Mutational analysis of a minibinder against a YbjN domain-containing protein

The target was a YbjN domain-containing protein from Cytophagales, and the sequence used may represent a single domain.

Target sequence: MNRKKLENIESLLQELSVELHGQYTEYSDDTVILTVPVDKDETEFQSVKGYVVDKEPGKQVVILTGTVCTLHDHPSVDYLDLLKRNYQMVYCKLTITDEDYLEVEAATYYNYATADEVEAMIKEVATRTYELKKEFK

The site lay mainly on the target's β-strands and adjoining loops, where aromatic and aliphatic side chains sat among polar and charged ones. The starting design was a 69-residue minibinder that met this surface with its first two helices and nearby loops.

Starting sequence: NKSSSKWAYIEDIVFNYLAKLDAKNGKKSIKGLNDKALEIIPEIMKKYGDKDLTTEEVEKAIEEILKEQ

Backbone model:
């Protein structure tokens, strides 16, 4: 069902993955995964999951997510600090799922965004997710 | 669906691990990454889906699955 929602955005995401020296995966009918390098030497990588939600006709929202960790492993986490980190982000927000996983999410209306903006979103999601995964080992 | 966060967590580790492995191999097997991930993720979820695994434990499970192939 959602494959048609992805049609136009897939071409952009695939082109951006090449530009970022990463890999593009048609993971399922409704999601794609971009796996991009996060260091200068391209030895460390971070996956970013992408999908689209229709808000209204012609107003698709592109959502890019990274999964950091289960918070069950970090009972002393400082939630106020996590909230304060959102102030430092341009496109991203830290979210906690109903299953208590820490995630990084960026979203934008696809028909209003430029390719440069979507590229910046991918980079921020990837970088922030990678750094948090290292911090919350 | 209710386990989607854990599935996303395992996905993340599998794709990161396989990409790092392909980079070490000079990117000779990049085209096989999707097929391997789609094979490995369900097997990890079937075997360990009820447990909270650390990244290191998931990576070890990936290595075990790859050795059996």
């Amino acid at each position: 069902m959602n494959r048609k929602k992805l049609e136009n955005i897939e071409s952009l995401l695939q082109e951006l993955s090449v530009e970022l020296h990463g890999q593009y995966t048609e993971y399922s009918d409704d999601t794609v995964i971009l796996t991009v390098p996060v260091d200068k030497d391209e030895t460390e990588f971070q996956s970013v999951k992408g999908y689209v939600v229709d808000k209204e006709p012609g107003k698709q929202v592109v959502i890019l997510t990274g999964t950091v960790c289960t918070l069950h492993d970090h009972p002393s986490v400082d939630y106020l600090d996590l909230l304060k980190r959102n102030y430092q982000m341009v496109y991203c927000k830290l979210t906690i799922t109903d299953e208590d996983y820490l995630e990084v999410e960026a979203a934008t209306y696809y028909n209003y965004a430029t390719a440069d903006e979507v590229e910046a979103m991918i980079k921020e999601v990837a970088t922030r997710t990678y750094e948090l995964k290292k911090e919350f080992k | 669906n209710k386990s989607s966060s854990k599935w996303a967590y395992i996905e993340d580790i599998v794709f990161n691990y396989l990409a790092k492995l392909d980079a070490k191999n000079g990117k000779k097997s990049i085209k096989g990454l999707n097929d391997k991930a789609l094979e490995i993720i369900p097997e990890i979820m079937k075997k360990y889906g009820d447990k909270d695994l650390t990244t290191e434990e998931v990576e070890k499970a990936i290595e075990e699955i790859l050795k059996e192939q």

All structures and outcomes described here came from computation, not measurement. Each trial was compared with its parent, the best design up to that point, and mutations were carried forward only where stated.

Trial 1 introduced A19P in helix 1, where the alanine rested against target F45. The mutation was expected to reduce affinity. Proline kept that contact, but binder A23 moved from target F45 to T43, and binder K27 lost its salt bridge to target E42. Proline lacks the amide hydrogen used in helical hydrogen bonding and may have distorted the helix.

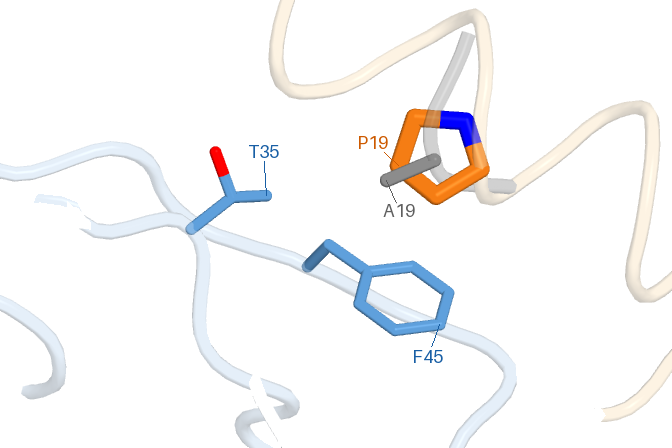
Binder mutation A19P near target T35 and F45, with the old side chain in gray, the new one in orange and target residues in blue. The close-ups each come from a single predicted structure, whose polar contacts are dashed; a bond that most other predictions lack is treated as absent in the text.

In trial 2, D12H replaced a helix 1 aspartate that hydrogen-bonded to target Q46 and S47 and formed a salt bridge with target K133. A large reduction in affinity was expected. The binder adopted a different pose, with H12 against target Q23, Y24, T25, I33 and T35, suggesting that the carboxylate had helped to fix its orientation.

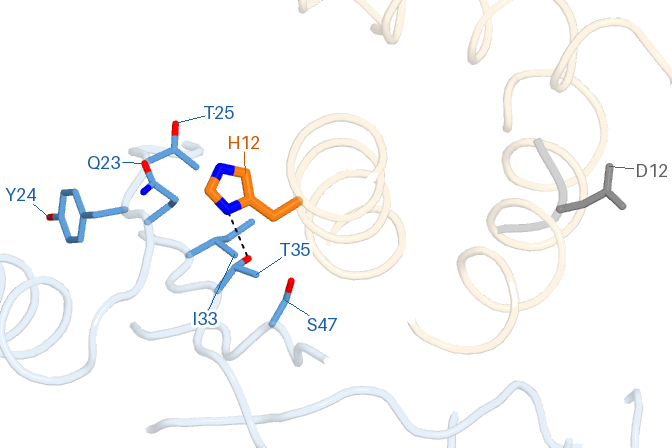
D12H with target Q23, Y24, T25, I33, T35 and S47, the old binder superimposed on the new pose.

Trial 3 tested D52H at a loop position with no stable target contact. This change was expected to enhance affinity and was carried forward. H52 lay against target T70 and hydrogen-bonded to target D73. The new contacts probably helped, as may the removal of a negative charge near an acidic residue.

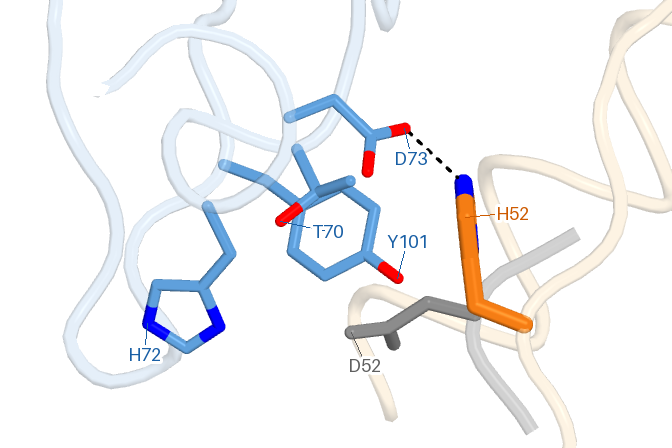
D52H with target T70, H72, D73 and Y101.

Trial 4 combined K2P, S4G and S5L in the N-terminal loop with D35K in helix 2. Binder S5 had hydrogen-bonded to target T97 and E99, whereas binder K2 and S4 only grazed the target and D35 had no lasting contact. Together, the mutations were expected to reduce affinity. The pose shifted, L5 met target T70 and Y101, and binder Y9 lost contact with target C69 and Y101. Losing the serine's hydrogen bonds may have contributed.

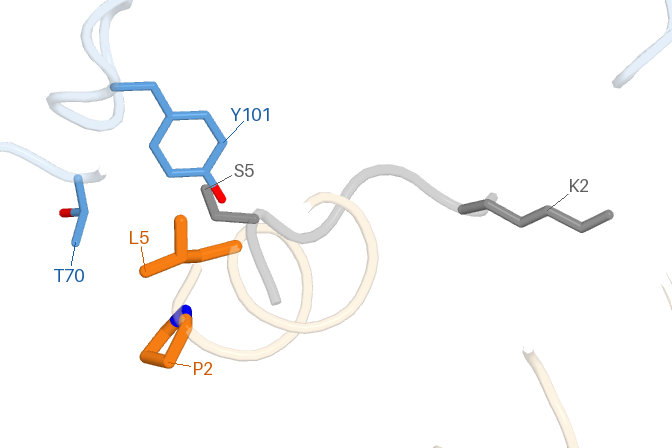
S5L and K2P with target T70 and Y101, the old binder superimposed on the new pose.

Trial 5 made I30N, L33Y and L38F in helix 2, along with H52K. Binder I30 had touched target Q23, L38 target Y27, and H52 target T70 and D73, while L33 had no stable partner. The combination was expected to enhance affinity and became the parent. Y33 lay against target Q23 and made a backbone hydrogen bond to target T25, F38 retained the contact with target Y27, and K52 formed a salt bridge with target D73. N30 had no lasting contact. Aromatic packing and charge pairing were plausible contributors, although no mutation was isolated.

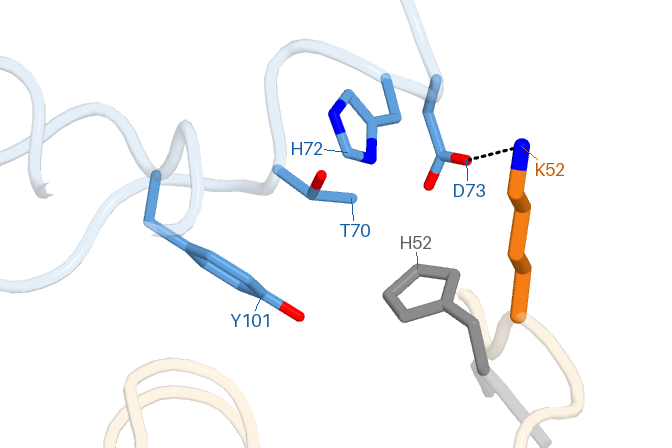
H52K with target T70, H72, D73 and Y101.

Trial 6 comprised F15I, S29T and Y33K. F15 in helix 1 had covered target T25, Y27 and I33, and both loop residue S29 and Y33 had engaged target Q23. The set was expected to reduce affinity. I15 touched target I33 and T35, T29 lost the backbone hydrogen bond to target Q23, and K33 found no stable partner. Removing two rings probably left the strands less well covered.

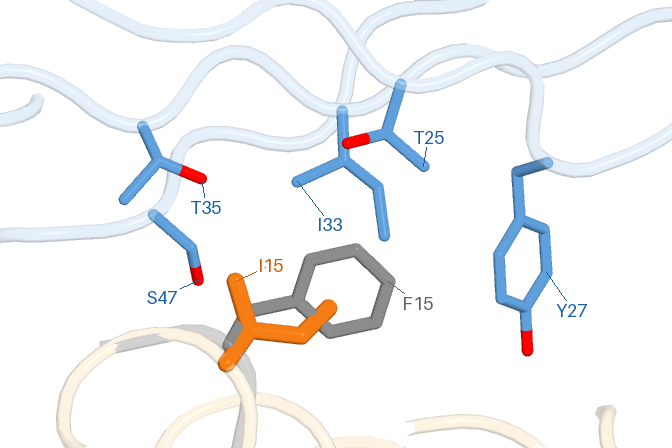
F15I with target T25, Y27, I33, T35 and S47.

Trial 7 made S29P alone, at the serine whose backbone bonded to target Q23. Reduced affinity was expected. P29 rested on target G22 instead, and hydrogen bonds from binder Y33 and N34 to target T25 and Y27 disappeared. The constrained proline backbone may have disturbed how the loop and helix 2 met the strand.

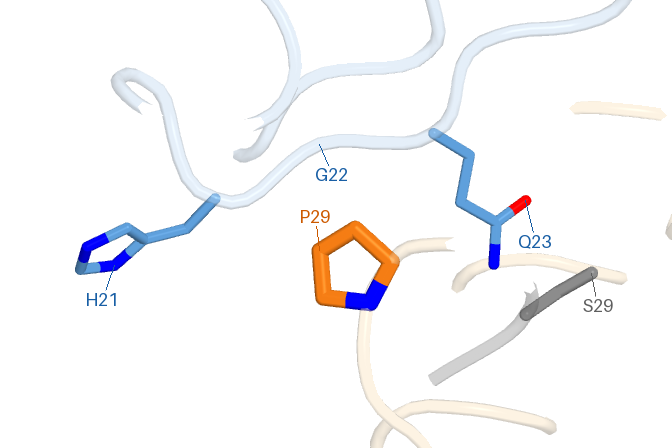
S29P with target H21, G22 and Q23, the old binder superimposed on the new pose.

In trial 8, D12S, F15W and F38L replaced the aspartate paired with target K133 and two phenylalanines that touched target Y27. These changes were expected to reduce affinity greatly. S12 hydrogen-bonded to target Q46 and S47 but could not supply the salt bridge. W15 contacted target T25, I33 and S47, and L38 had no stable contact. The loss of both the charge pair and the packing around target Y27 was a likely cause.

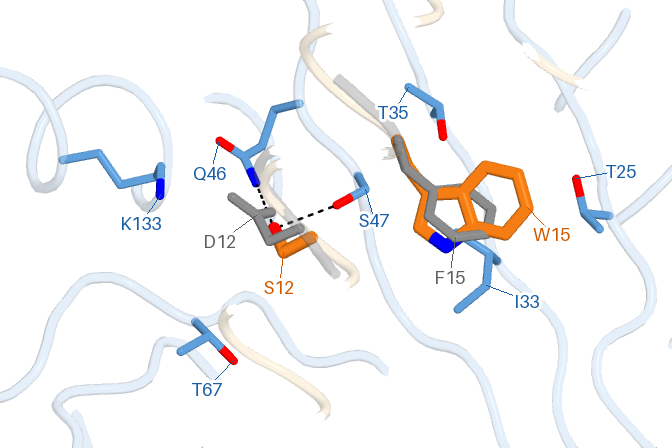
F15W and D12S with target T25, I33, Q46, S47 and K133.

Trial 9 placed Y9V, I13H and K20M in helix 1. Y9 had lain across target T67, V68, C69 and Y101, I13 had brushed target K133, and K20 had paired with target E44. The mutations were expected to reduce affinity. In a shifted pose, V9 reached only target C69 and Y101, while H13 and M20 made little or no contact. The smaller side chain at position 9 and the missing salt bridge could each have mattered.

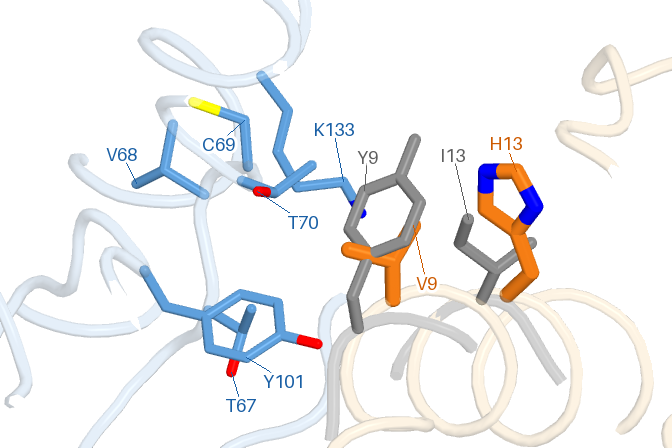
Y9V and I13H with target T67, V68, C69, Y101 and K133.

Trial 10 combined K6N, W7R, Y9E and N34S. Near binder Y9, K6 had grazed target Y101 and W7 had hydrogen-bonded to target Y27. N34 in helix 2 had bonded to the target backbone at E26 and Y27. A marked reduction in affinity was expected. The pose shifted, N6 and R7 made only glancing contacts, and S34 disengaged. E9 bonded to the backbone of target T70 but lay near target D73, so repulsion may have compounded the losses.

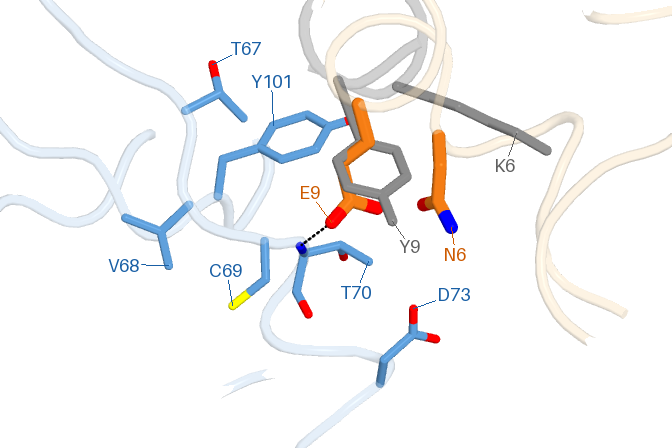
Y9E and K6N with target T67, C69, T70, D73 and Y101.

Trial 11 introduced S5D, E11K, K20R and F38L. E11 and K20 in helix 1 had formed salt bridges with target K49 and E44, S5 had bonded to target T97 and E99, and F38 had touched target Y27. This combination was expected to reduce affinity. The pose shifted and both salt bridges vanished. K11 and L38 still touched target Y27, R20 lay on target F45, and D5 had no stable contact. Placing like charges near target K49 and E99 was probably unfavorable.

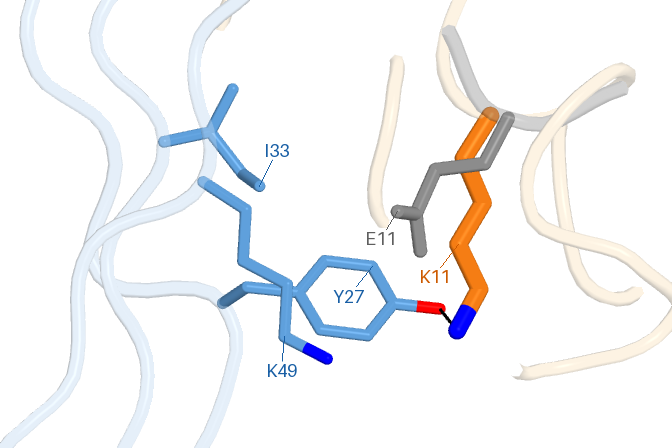
E11K with target Y27, I33 and K49.

Trial 12 tested A8Q at a helix 1 alanine that only skimmed target K49 and T67. Affinity was expected to remain about the same. Q8 lay against target Y101, and binder S5 exchanged its hydrogen bonds to target T97 and E99 for a backbone bond to target Y101. Gains and losses may have balanced.

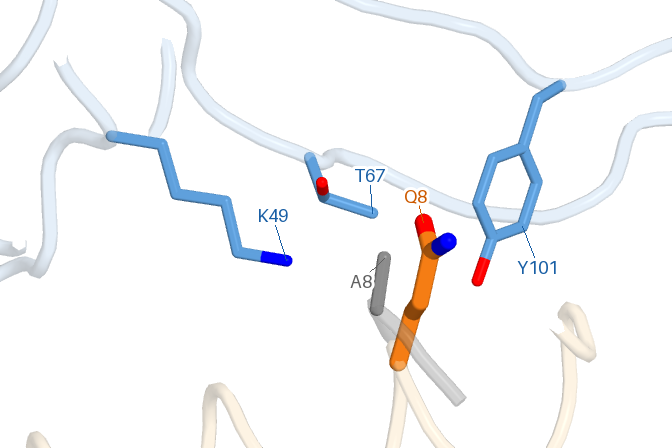
A8Q with target K49, T67 and Y101.

In trial 13, F15W alone enlarged the ring that covered target T25, Y27 and I33. The substitution was expected to reduce affinity. W15 touched target Y27, I33 and S47, the pose shifted, and binder S5 lost its bonds to target T97 and E99. The bulkier indole apparently could not be accommodated without moving the binder.

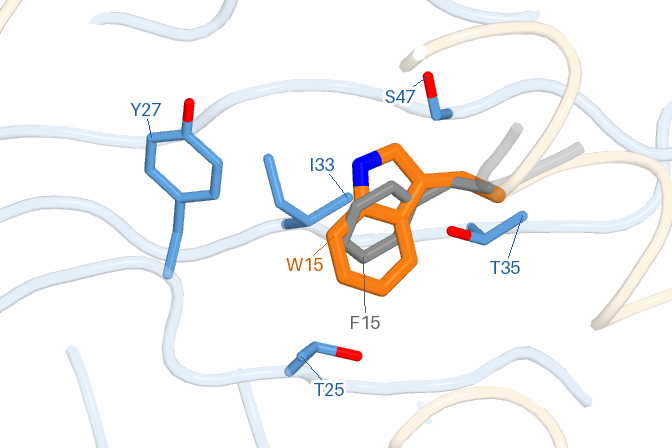
F15W with target T25, Y27, I33, T35 and S47.

Trial 14 made S4M, S5R, K20N and F38V. The two serines had sat by target E99, K20 had paired with target E44, and F38 had rested on target Y27. The changes were expected to reduce affinity substantially. M4 had no stable contact, R5 paired with target E103, N20 bonded to the backbone of target T43, and V38 still touched target Y27. However, the pose shifted and binder W7 and Y9 lost contacts, suggesting that a new salt bridge could not offset the wider disruption.

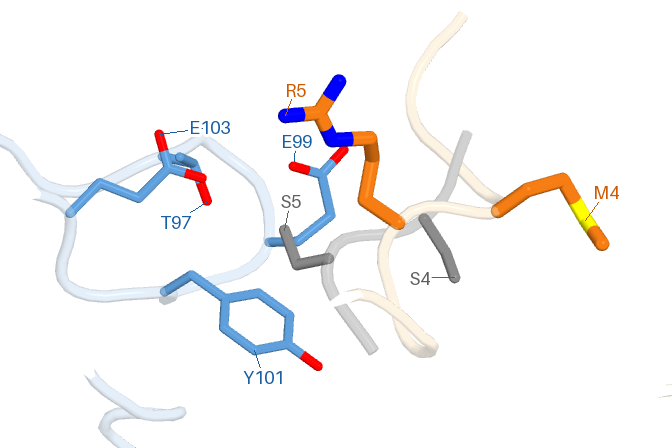
S5R and S4M with target T97, E99, Y101 and E103.

Trial 15 comprised K6M, K28H and Y33N. Both lysines had made only marginal contacts, whereas Y33 had engaged target Q23 and T25. A reduction in affinity was expected. M6 remained marginal, H28 and N33 had no stable partners, and binder S29 and N34 lost hydrogen bonds to target Q23 and Y27. The tyrosine may have helped to seat this segment.

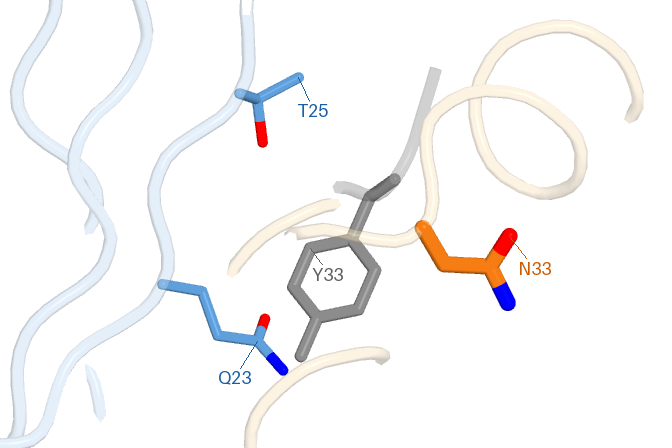
Y33N with target Q23 and T25.

Trial 16 altered the N-terminal region with S3D, S5L, K6S and Y9Q. Binder S3 and K6 had made little or no contact, but S5 had bonded to target T97 and E99, and Y9 had covered the patch around target C69. The set was expected to reduce affinity sharply. In a shifted pose, S6 bonded to target Y101, D3 and L5 had no stable contacts, and Q9 scarcely reached the target. Lost tyrosine packing probably contributed, as may the broken salt bridge between binder E11 and target K49.

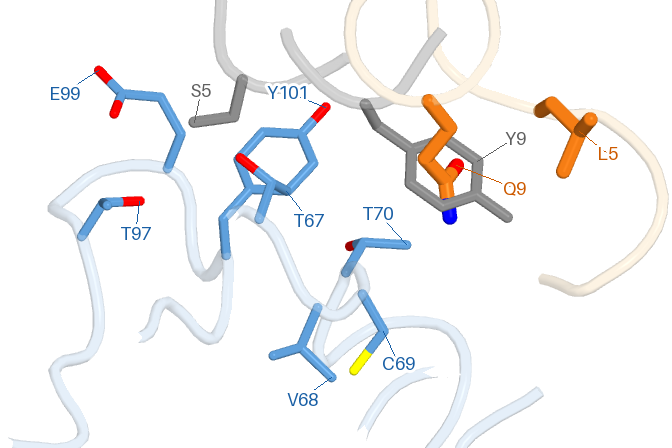
Y9Q and S5L with target T67, C69, T70, T97, E99 and Y101.

Trial 17 combined K6V, A19S and Y33L. K6 had brushed target Y101, A19 had nestled against target T35 and F45, and Y33 had engaged target Q23 and T25. Greatly reduced affinity was expected. The binder could not be placed reliably on the target, so no contacts were available to explain the result.

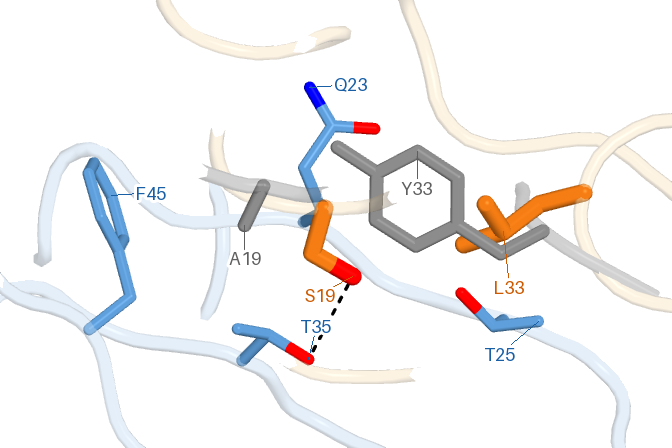
A19S and Y33L with target Q23, T25, T35 and F45.

Trial 18 introduced E11L, F15M and G32S. E11 had hydrogen-bonded to target Y27 and paired with target K49, F15 had covered target T25, Y27 and I33, and G32 in helix 2 had skimmed the target. These mutations were expected to reduce affinity. L11 kept its packing but lost both polar interactions, M15 no longer reached target Y27, and S32 had no stable contact. Nonpolar contact alone seemed a poor substitute for the carboxylate and ring.

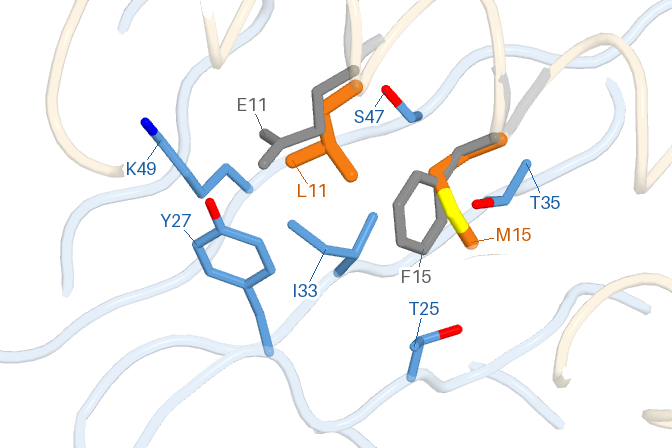
F15M and E11L with target T25, Y27, I33 and K49.

Trial 19 made A8Q, K28M and E39F. A8 had skimmed target K49 and T67, loop residue K28 had grazed target G22 and Q23, and E39 in helix 2 had no stable contact. The combination was expected to enhance affinity and was retained. Q8 hydrogen-bonded to target K49, while M28 and F39 made little or no contact. As the pose shifted, binder D12 gained a hydrogen bond to target S47 and binder N30 bonded to target Q23 and Y24, although binder S5 lost its bonds to target T97 and E99. Because A8Q alone had been neutral, the gain presumably required one or both of the other mutations, perhaps by reseating the binder.

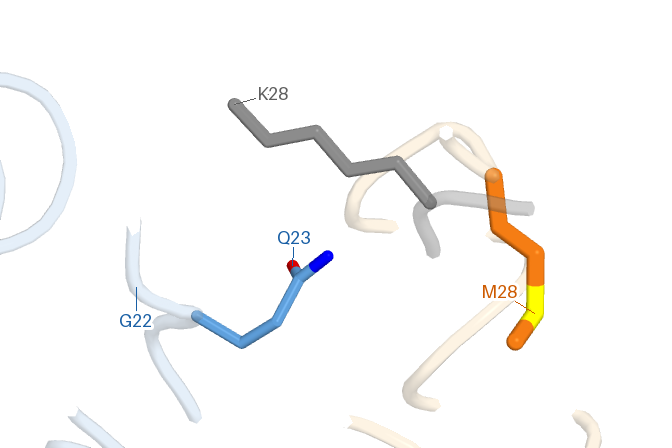
K28M with target G22 and Q23.

The design from trial 19 was the best overall. Relative to the start it carried A8Q, K28M, I30N, L33Y, L38F, E39F and D52K, which together were expected to enhance affinity greatly, and its interface was predicted with confidence.

Final sequence: NKSSSKWQYIEDIVFNYLAKLDAKNGKMSNKGYNDKAFFIIPEIMKKYGDKKLTTEEVEKAIEEILKEQ

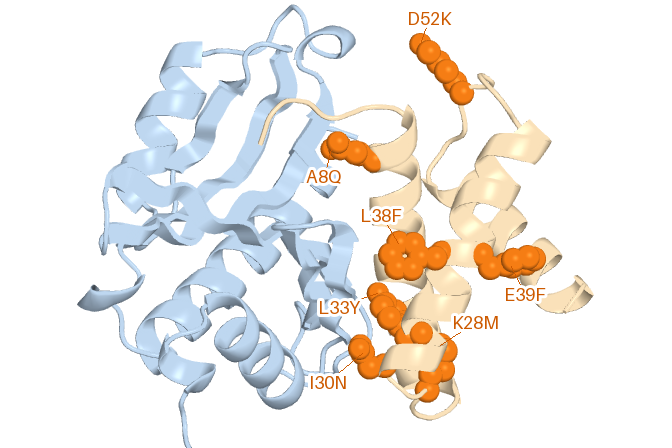
The final complex, with the target in pale blue, the binder in pale orange and side chains that differ from the start as orange spheres.

Overall, the predictions favored a binder whose first helix combined close packing with complementary charge. Phenylalanine at position 15 covered target T25 and I33, and alanines at 19 and 23 fitted against target F45. Around them, binder D12 engaged target Q46, S47 and K133, K20 paired with target E44, and binder Q8, E11 and N16 hydrogen-bonded to target K49, Y27 and the S47 backbone, respectively. In helix 2, the predictions favored hydrogen-bonding asparagines at 30 and 34 and aromatic residues at 33 and 38, arranged along target Q23 to T25. Tyrosine at binder position 9 and histidine or lysine at 52 were favored in earlier poses, although neither position was among the final contacts.

The predictions disfavored proline at binder positions 19 and 29, histidine in place of D12, and tryptophan in place of F15, each tested alone. With less certainty, because the mutations came in groups, they also disfavored removing the rings at 9, 15, 33 and 38, giving up the charges at 11 and 20, and placing like charges beside target K49, D73 or E99.